The target is a DUF6894 domain-containing protein from Sphingomonas.

Target sequence: MQRYFFNVRDGASYLDAVGQEFASLADARAAAVRYAADVMRDETAALLSGEDWRVELVNEHGTIVFSIVVFTFAP

Starting nanobody (VHH), numbered sequentially along the chain: EVQLVESGGGLVQPGGSLRLSCAASGFRILFYVMSWVRQAPGKGLEWIGRITPPGSKDYNPSLKSLVTISRDNSKNTLYLQMNSLRAEDTATYYCARSDGPDSSDDGHNGEGLDYWGQGTTVTVSS

In silico complex, binder last:
């Protein structure tokens, strides 16, 4: 079991101070994908103030081990 | 401004069920650890459980079989489902938000929580 943290960045930072334990990195990455989907569904306009946003999966040593980056364009 | 407003309390029969709501404003619950805490008359605070930003839940072991925390991020609302209620579950129930990024404190003893609701009172009596 290793602890992973789910941070959101969109120019500001929303840090996950608690994290969650997973048996594998694969399980943690799946959770990060699901969290990103929740953010896209529920917070789209509020988070997308003209900047890219991302979910960063961080291990207990402070290393970013996976990211989901979302770009938007106005044609 | 940050506000938390609990609702859904009231009188319920032993063995009954109740769902409490906590409507949040001034911040997005999706990005915070959100906790439920209760206080029985004349007693100290008792931590019930918490939900983290990605949705991980943890509960007081003595209450784990009786309660479920959930949230609706689109309504910015936290919920506490309580089942099989007993007289000892009579208390004022509070929701609260964590106060910072390096706090691993999830509301035990009221520490690490920076905003609290006024509470909603649940009375379980025959």

All structures and changes in binding described here are computational predictions rather than laboratory measurements.

## Mutant 1: Pro54 to Tyr

Pro54, in the binder's CDR2 loop, rests against the target's Phe6 and Tyr35. Relative to the starting sequence, substituting Tyr lowers predicted affinity, so the parent sequence, meaning the best design so far, is unchanged. The mutant cannot be placed reliably on the target; the larger ring may not fit, or the loop may need proline's rigidity.

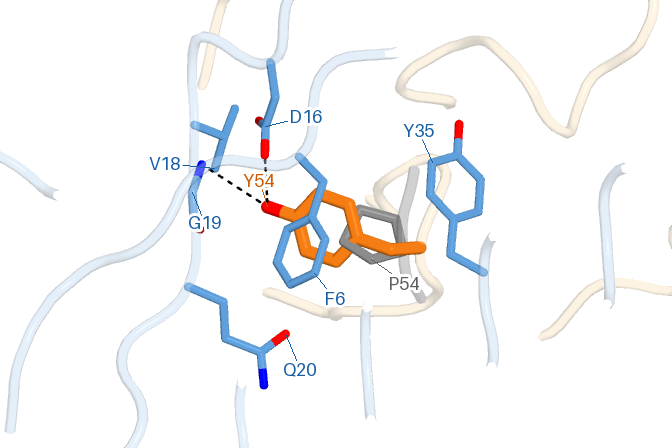
Pro54 to Tyr, with the old side chain in gray, the new one in orange, and target residues including Phe6 and Tyr35 in blue. Here and below, any dashes link polar atoms that lie close in one sampled model; the discussion ignores those that don't recur across predictions.

## Mutant 2: Asp102 to Glu

Asp102, in CDR3, only grazes the target's Ala17. With Glu here, modelled binding rises, and the mutant becomes the parent sequence. Glu102 makes no persistent contact with the target, although the binder's Arg50 now meets target Val18. The benefit may therefore be indirect.

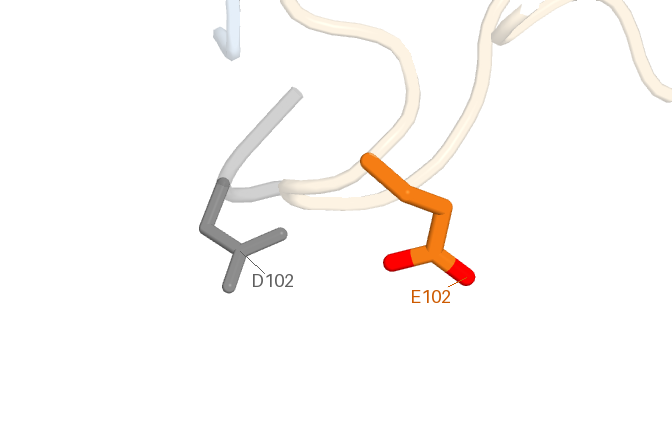
Asp102 to Glu, with the previous binder superimposed on the new pose.

## Mutant 3: Leu30 to Tyr

Leu30, in CDR1, forms a backbone hydrogen bond to the target's Tyr35 and lies against that residue, Asp38, Val39 and Glu43. In the prediction, Tyr appears to compromise binding severely, and Leu is retained. No dependable binding pose emerges, possibly because the long aromatic side chain crowds the target helix.

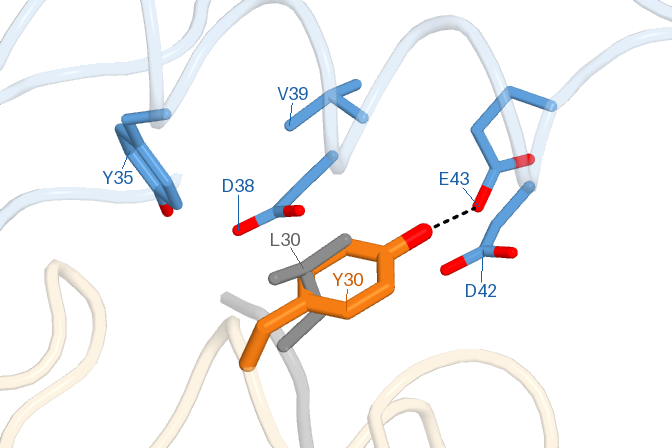
Leu30 to Tyr, beside target Tyr35, Asp38, Val39 and Glu43.

## Mutant 4: Arg28 to His

Arg28, in CDR1, contacts the target's Glu43 and forms a salt bridge with it. Against the parent sequence, His sharply lowers predicted affinity and is not kept. The mutant's placement is uncertain, but histidine is shorter and mostly uncharged at neutral pH, so it probably cannot sustain the ion pair.

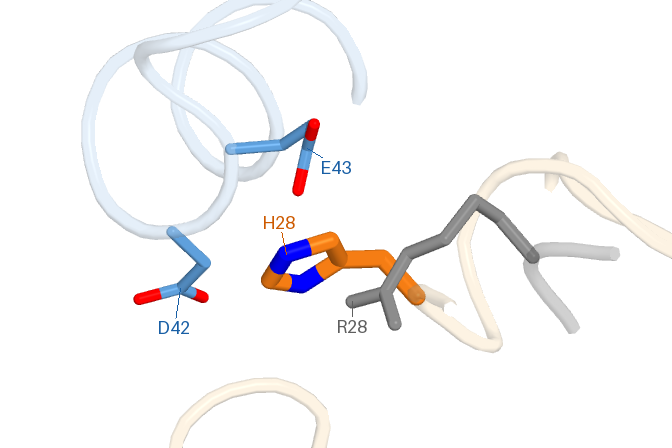
Arg28 to His, beside target Asp42 and Glu43.

## Mutant 5: Arg28 to Asn

The same arginine, paired with target Glu43, is next replaced by Asn. Computed binding drops steeply, and Arg stays. The model settles on no reliable complex. A short, neutral amide can donate hydrogen bonds, but it presumably lacks the charge and reach needed here.

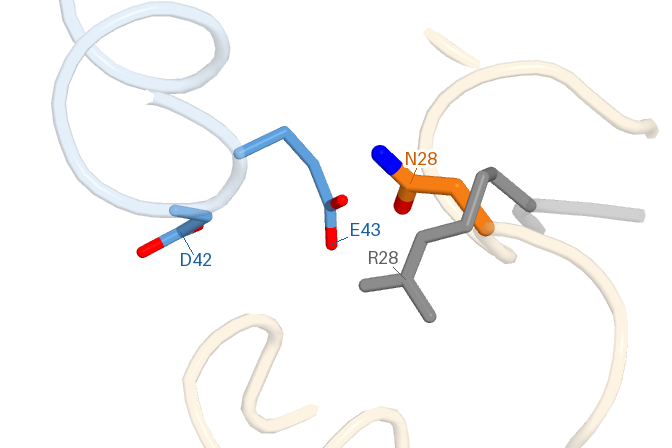
Arg28 to Asn, beside target Asp42 and Glu43.

## Mutant 6: Pro53 to Trp

Pro53, in CDR2, sits against the target's Tyr35. Trp appears to weaken predicted binding greatly and is discarded. Its contacts cannot be assigned with confidence, though a bulky indole in place of a compact, constrained ring could both crowd the target and alter the loop.

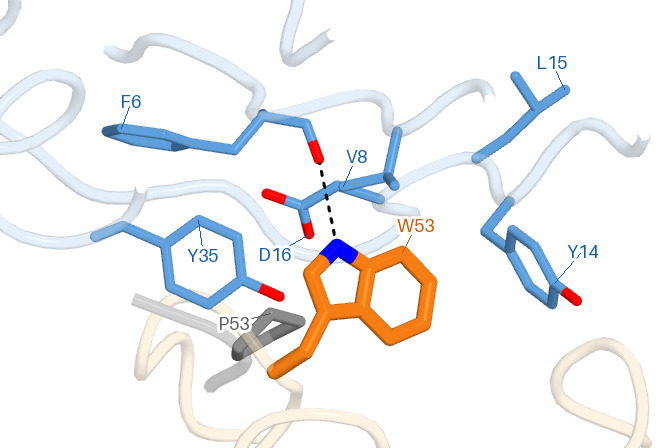
Pro53 to Trp, among target residues including Phe6, Tyr14, Asp16 and Tyr35.

## Mutant 7: Pro54 to Trp

Trp now replaces the neighbouring Pro54, which touches target Phe6 and Tyr35. The substitution leaves expected affinity far below that of the parent sequence, so Pro remains. As with Tyr, no trustworthy pose results, suggesting that a large aromatic ring cannot reproduce proline's fit or its hold on the backbone.

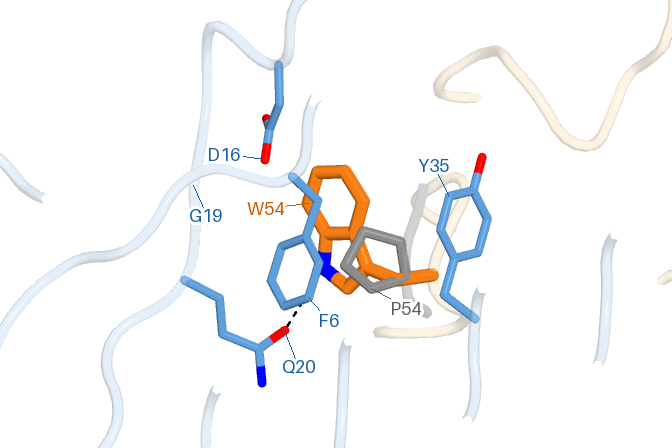
Pro54 to Trp, near target Phe6, Asp16, Gln20 and Tyr35.

## Mutant 8: Ser56 to Phe

Ser56, in CDR2, contacts the target's Gln20. Given Phe, predicted binding rises markedly, and the substitution enters the parent sequence. Phe56 keeps the Gln20 contact and reaches target Phe22, while the binder's Pro53 gains contact with target Asp16. The ring probably buries nonpolar surface on the target strand that serine is too small to cover.

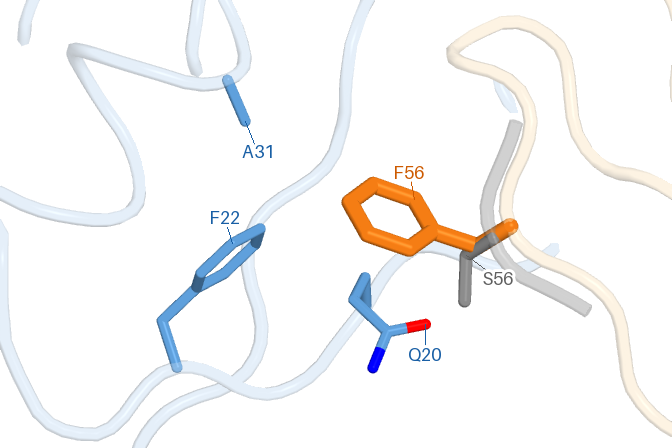
Ser56 to Phe, beside target Gln20, Phe22 and Ala31.

## Mutant 9: Leu30 to Ile

Leu30, still touching target Tyr35, Asp38, Val39 and Glu43, is exchanged for its isomer. In the model, Ile appears to boost binding, and it is carried forward. Ile30 keeps the same partners and the backbone hydrogen bond. Elsewhere, the binder's Phe31 loses contact with target Glu43, and framework Asn73 loses a hydrogen bond to target Asp42. These contacts do not explain the gain, which may reflect a subtly better fit.

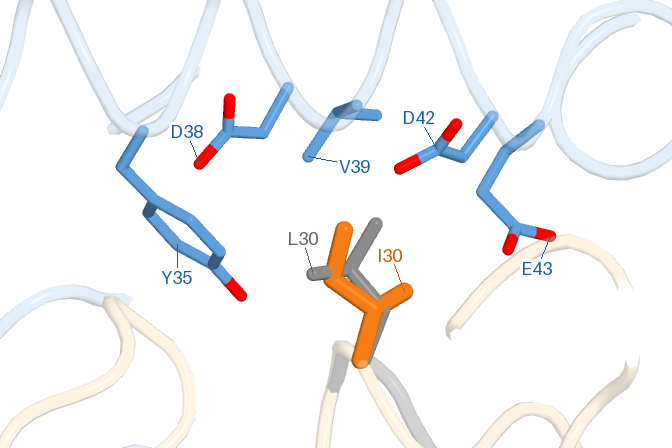
Leu30 to Ile, beside target Tyr35, Asp38, Val39 and Glu43.

## Mutant 10: Pro53 to Leu

The binder's Pro53 now lies against target Asp16 and Tyr35. Compared with the parent sequence, Leu lowers computed affinity and is not adopted. Leu53 keeps both partners, but the binder's Thr52 separates from target Val18, and Pro54 from target Tyr35. Together with the Trp result, this suggests that Pro53 holds its neighbours in position.

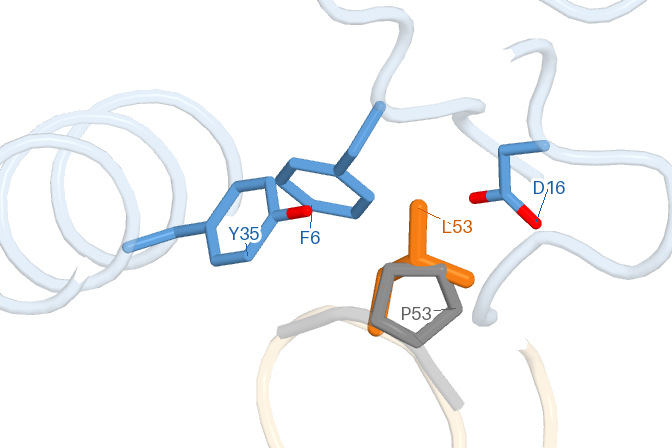
Pro53 to Leu, beside target Phe6, Asp16 and Tyr35.

## Mutant 11: Ile30 to His

The binder's Ile30 touches target Tyr35, Asp38, Val39 and Glu43. With His in its place, predicted binding stays about level, and the parent sequence keeps Ile. His30 preserves these contacts and the backbone hydrogen bond, and adds a hydrogen bond to Glu43. That glutamate gains contact with binder Phe31 but loses its close packing with Arg28, so the changes may offset one another.

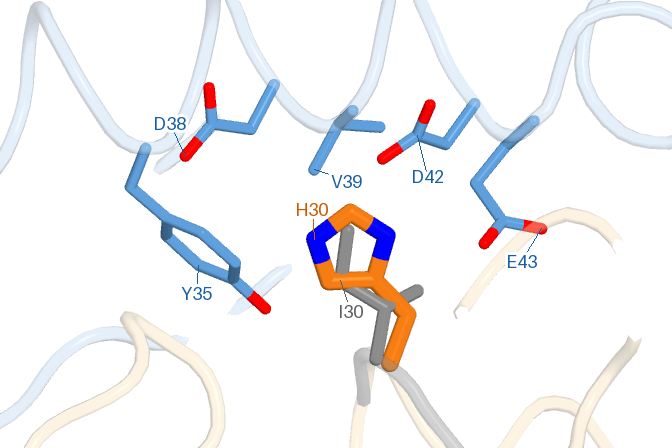
Ile30 to His, beside target Tyr35, Asp38, Val39 and Glu43.

## Mutant 12: Tyr32 to Leu

Tyr32, in CDR1, leans on the target's Tyr14. Leu appears neutral for modelled binding, and Tyr is retained. Leu32 still meets Tyr14, while binder Val33 gains contact with target Ala17 and Asn73 recovers its hydrogen bond to target Asp42. Nonpolar contact seems sufficient here, without a ring or hydroxyl.

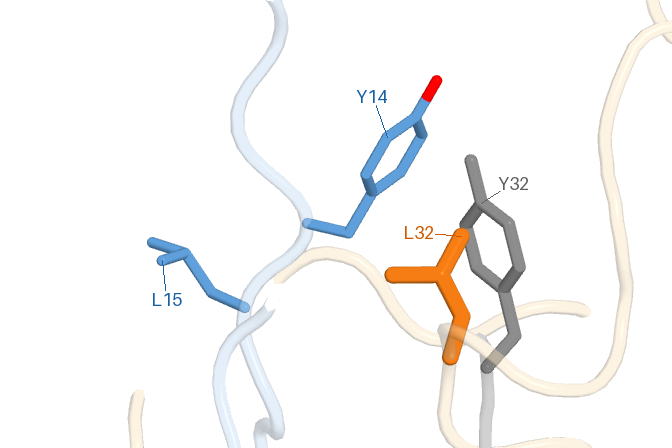
Tyr32 to Leu, beside target Tyr14 and Leu15.

## Mutant 13: Phe31 to Trp

Phe31, in CDR1, nestles among the target's Val8, Tyr14 and Val39. Relative to the parent sequence, Trp greatly lowers predicted affinity and is set aside. Trp31 touches the same residues and binder Phe56 gains target Phe6, but binder Val33 and Pro53 lose target Val18 and Asp16, respectively. The larger ring may shift the binder enough to loosen packing elsewhere.

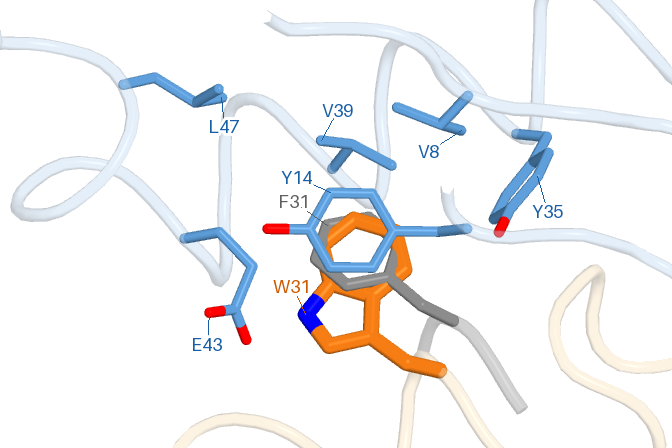
Phe31 to Trp, among target residues including Val8, Tyr14 and Val39.

## Mutant 14: Ile30 to Tyr

Tyr is tried again at binder position 30, where Ile spans target Tyr35, Asp38, Val39 and Glu43. Expected binding drops sharply, and Ile remains. Tyr30 keeps the backbone hydrogen bond and both touches and hydrogen-bonds to Glu43, but loses its packing along the helix. The binder's Arg28, Phe31 and Tyr32 also lose packing against target Glu43, Val39 and Tyr14, respectively. Since the smaller His ring is tolerated, size is the likely obstacle.

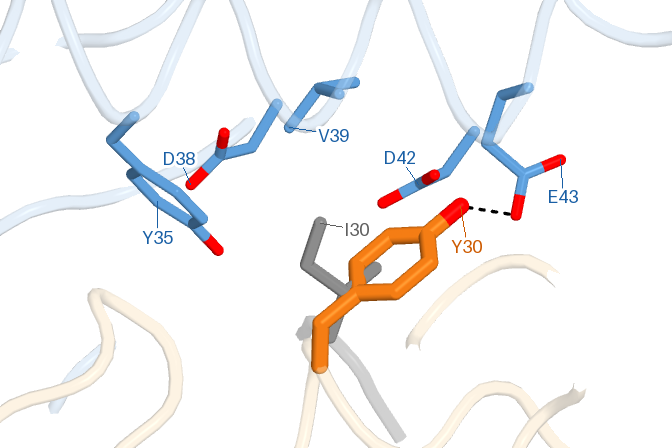
Ile30 to Tyr, beside target Tyr35, Asp38, Val39 and Glu43.

## Mutant 15: Arg28 to Tyr

Tyr replaces Arg28, the binder's salt-bridge partner for target Glu43. The substitution appears to compromise computed binding heavily and is not kept. Tyr28 lies against target Glu43 and Ala46, but the salt bridge is gone, as is the contact between binder Pro53 and target Asp16. Added packing seems a poor replacement for charge.

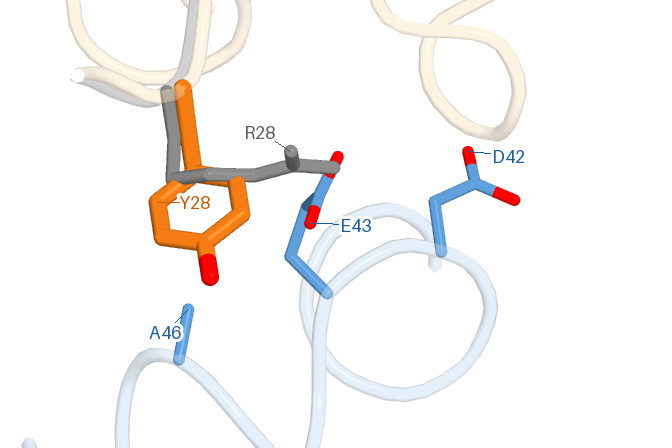
Arg28 to Tyr, beside target Asp42, Glu43 and Ala46.

## Mutant 16: Arg28 to Met

Met, also long and flexible, takes the place of Arg28 opposite target Glu43. Predicted affinity falls far below that of the parent sequence, which retains Arg. Like Tyr, Met28 touches target Glu43 and Ala46 without a salt bridge, and binder Pro53 again loses target Asp16. All four replacements lack a stable positive charge, the likeliest common cause of their losses.

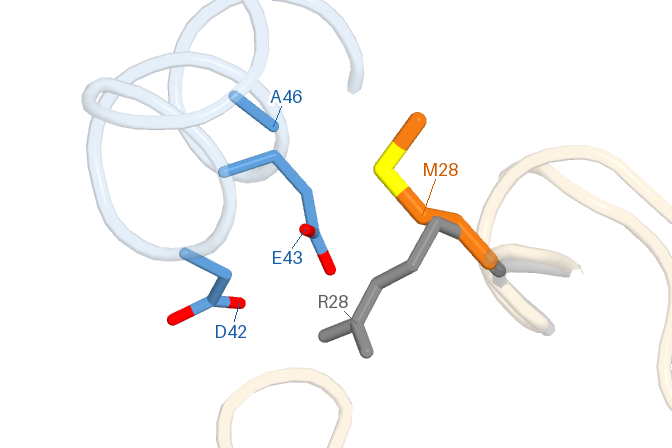
Arg28 to Met, beside target Asp42, Glu43 and Ala46.

## The final design and the target's preferences

The best design carries Leu30 to Ile, Ser56 to Phe and Asp102 to Glu, and is predicted to bind far better than the starting nanobody.

Final sequence: EVQLVESGGGLVQPGGSLRLSCAASGFRIIFYVMSWVRQAPGKGLEWIGRITPPGFKDYNPSLKSLVTISRDNSKNTLYLQMNSLRAEDTATYYCARSDGPESSDDGHNGEGLDYWGQGTTVTVSS

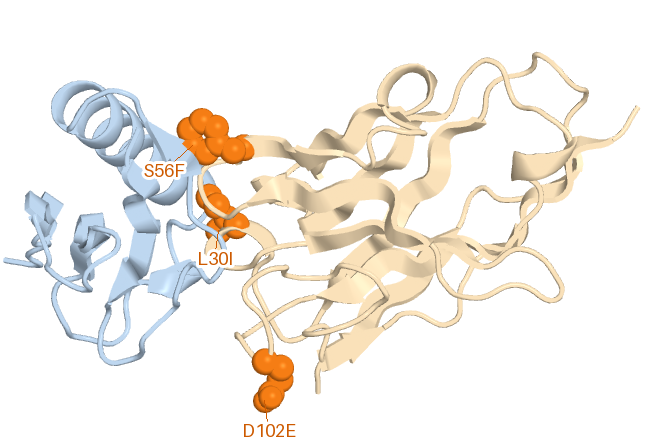
The final complex, with the target in pale blue, the binder in pale orange, and side chains that differ from the start as orange spheres.

The predictions favor an interface carried mainly by CDR1 and CDR2. In CDR1, they favor a long, positively charged Arg28 opposite target Glu43, a medium-sized Ile or His at position 30 along the target helix, and Phe31 among target Val8, Tyr14 and Val39. Position 32 accepts either Tyr or Leu against target Tyr14.

In CDR2, they favor compact prolines at positions 53 and 54 against target Tyr35, and an aromatic Phe56, which in the final model reaches target Gln20, Phe22 and Ala31. Binder Val33, Arg50 and Thr52 gather around target Val18, and Asn73 touches target Asp42, although these positions remain unvaried. In CDR3, Glu102 is preferred to Asp despite making no lasting contact.

The predictions argue against removing the charge at position 28, replacing either proline, or placing Tyr at 30 or Trp at 31. Among these mutants, extra bulk is favored only at position 56, where a small residue appears to leave nearby nonpolar target surface uncovered.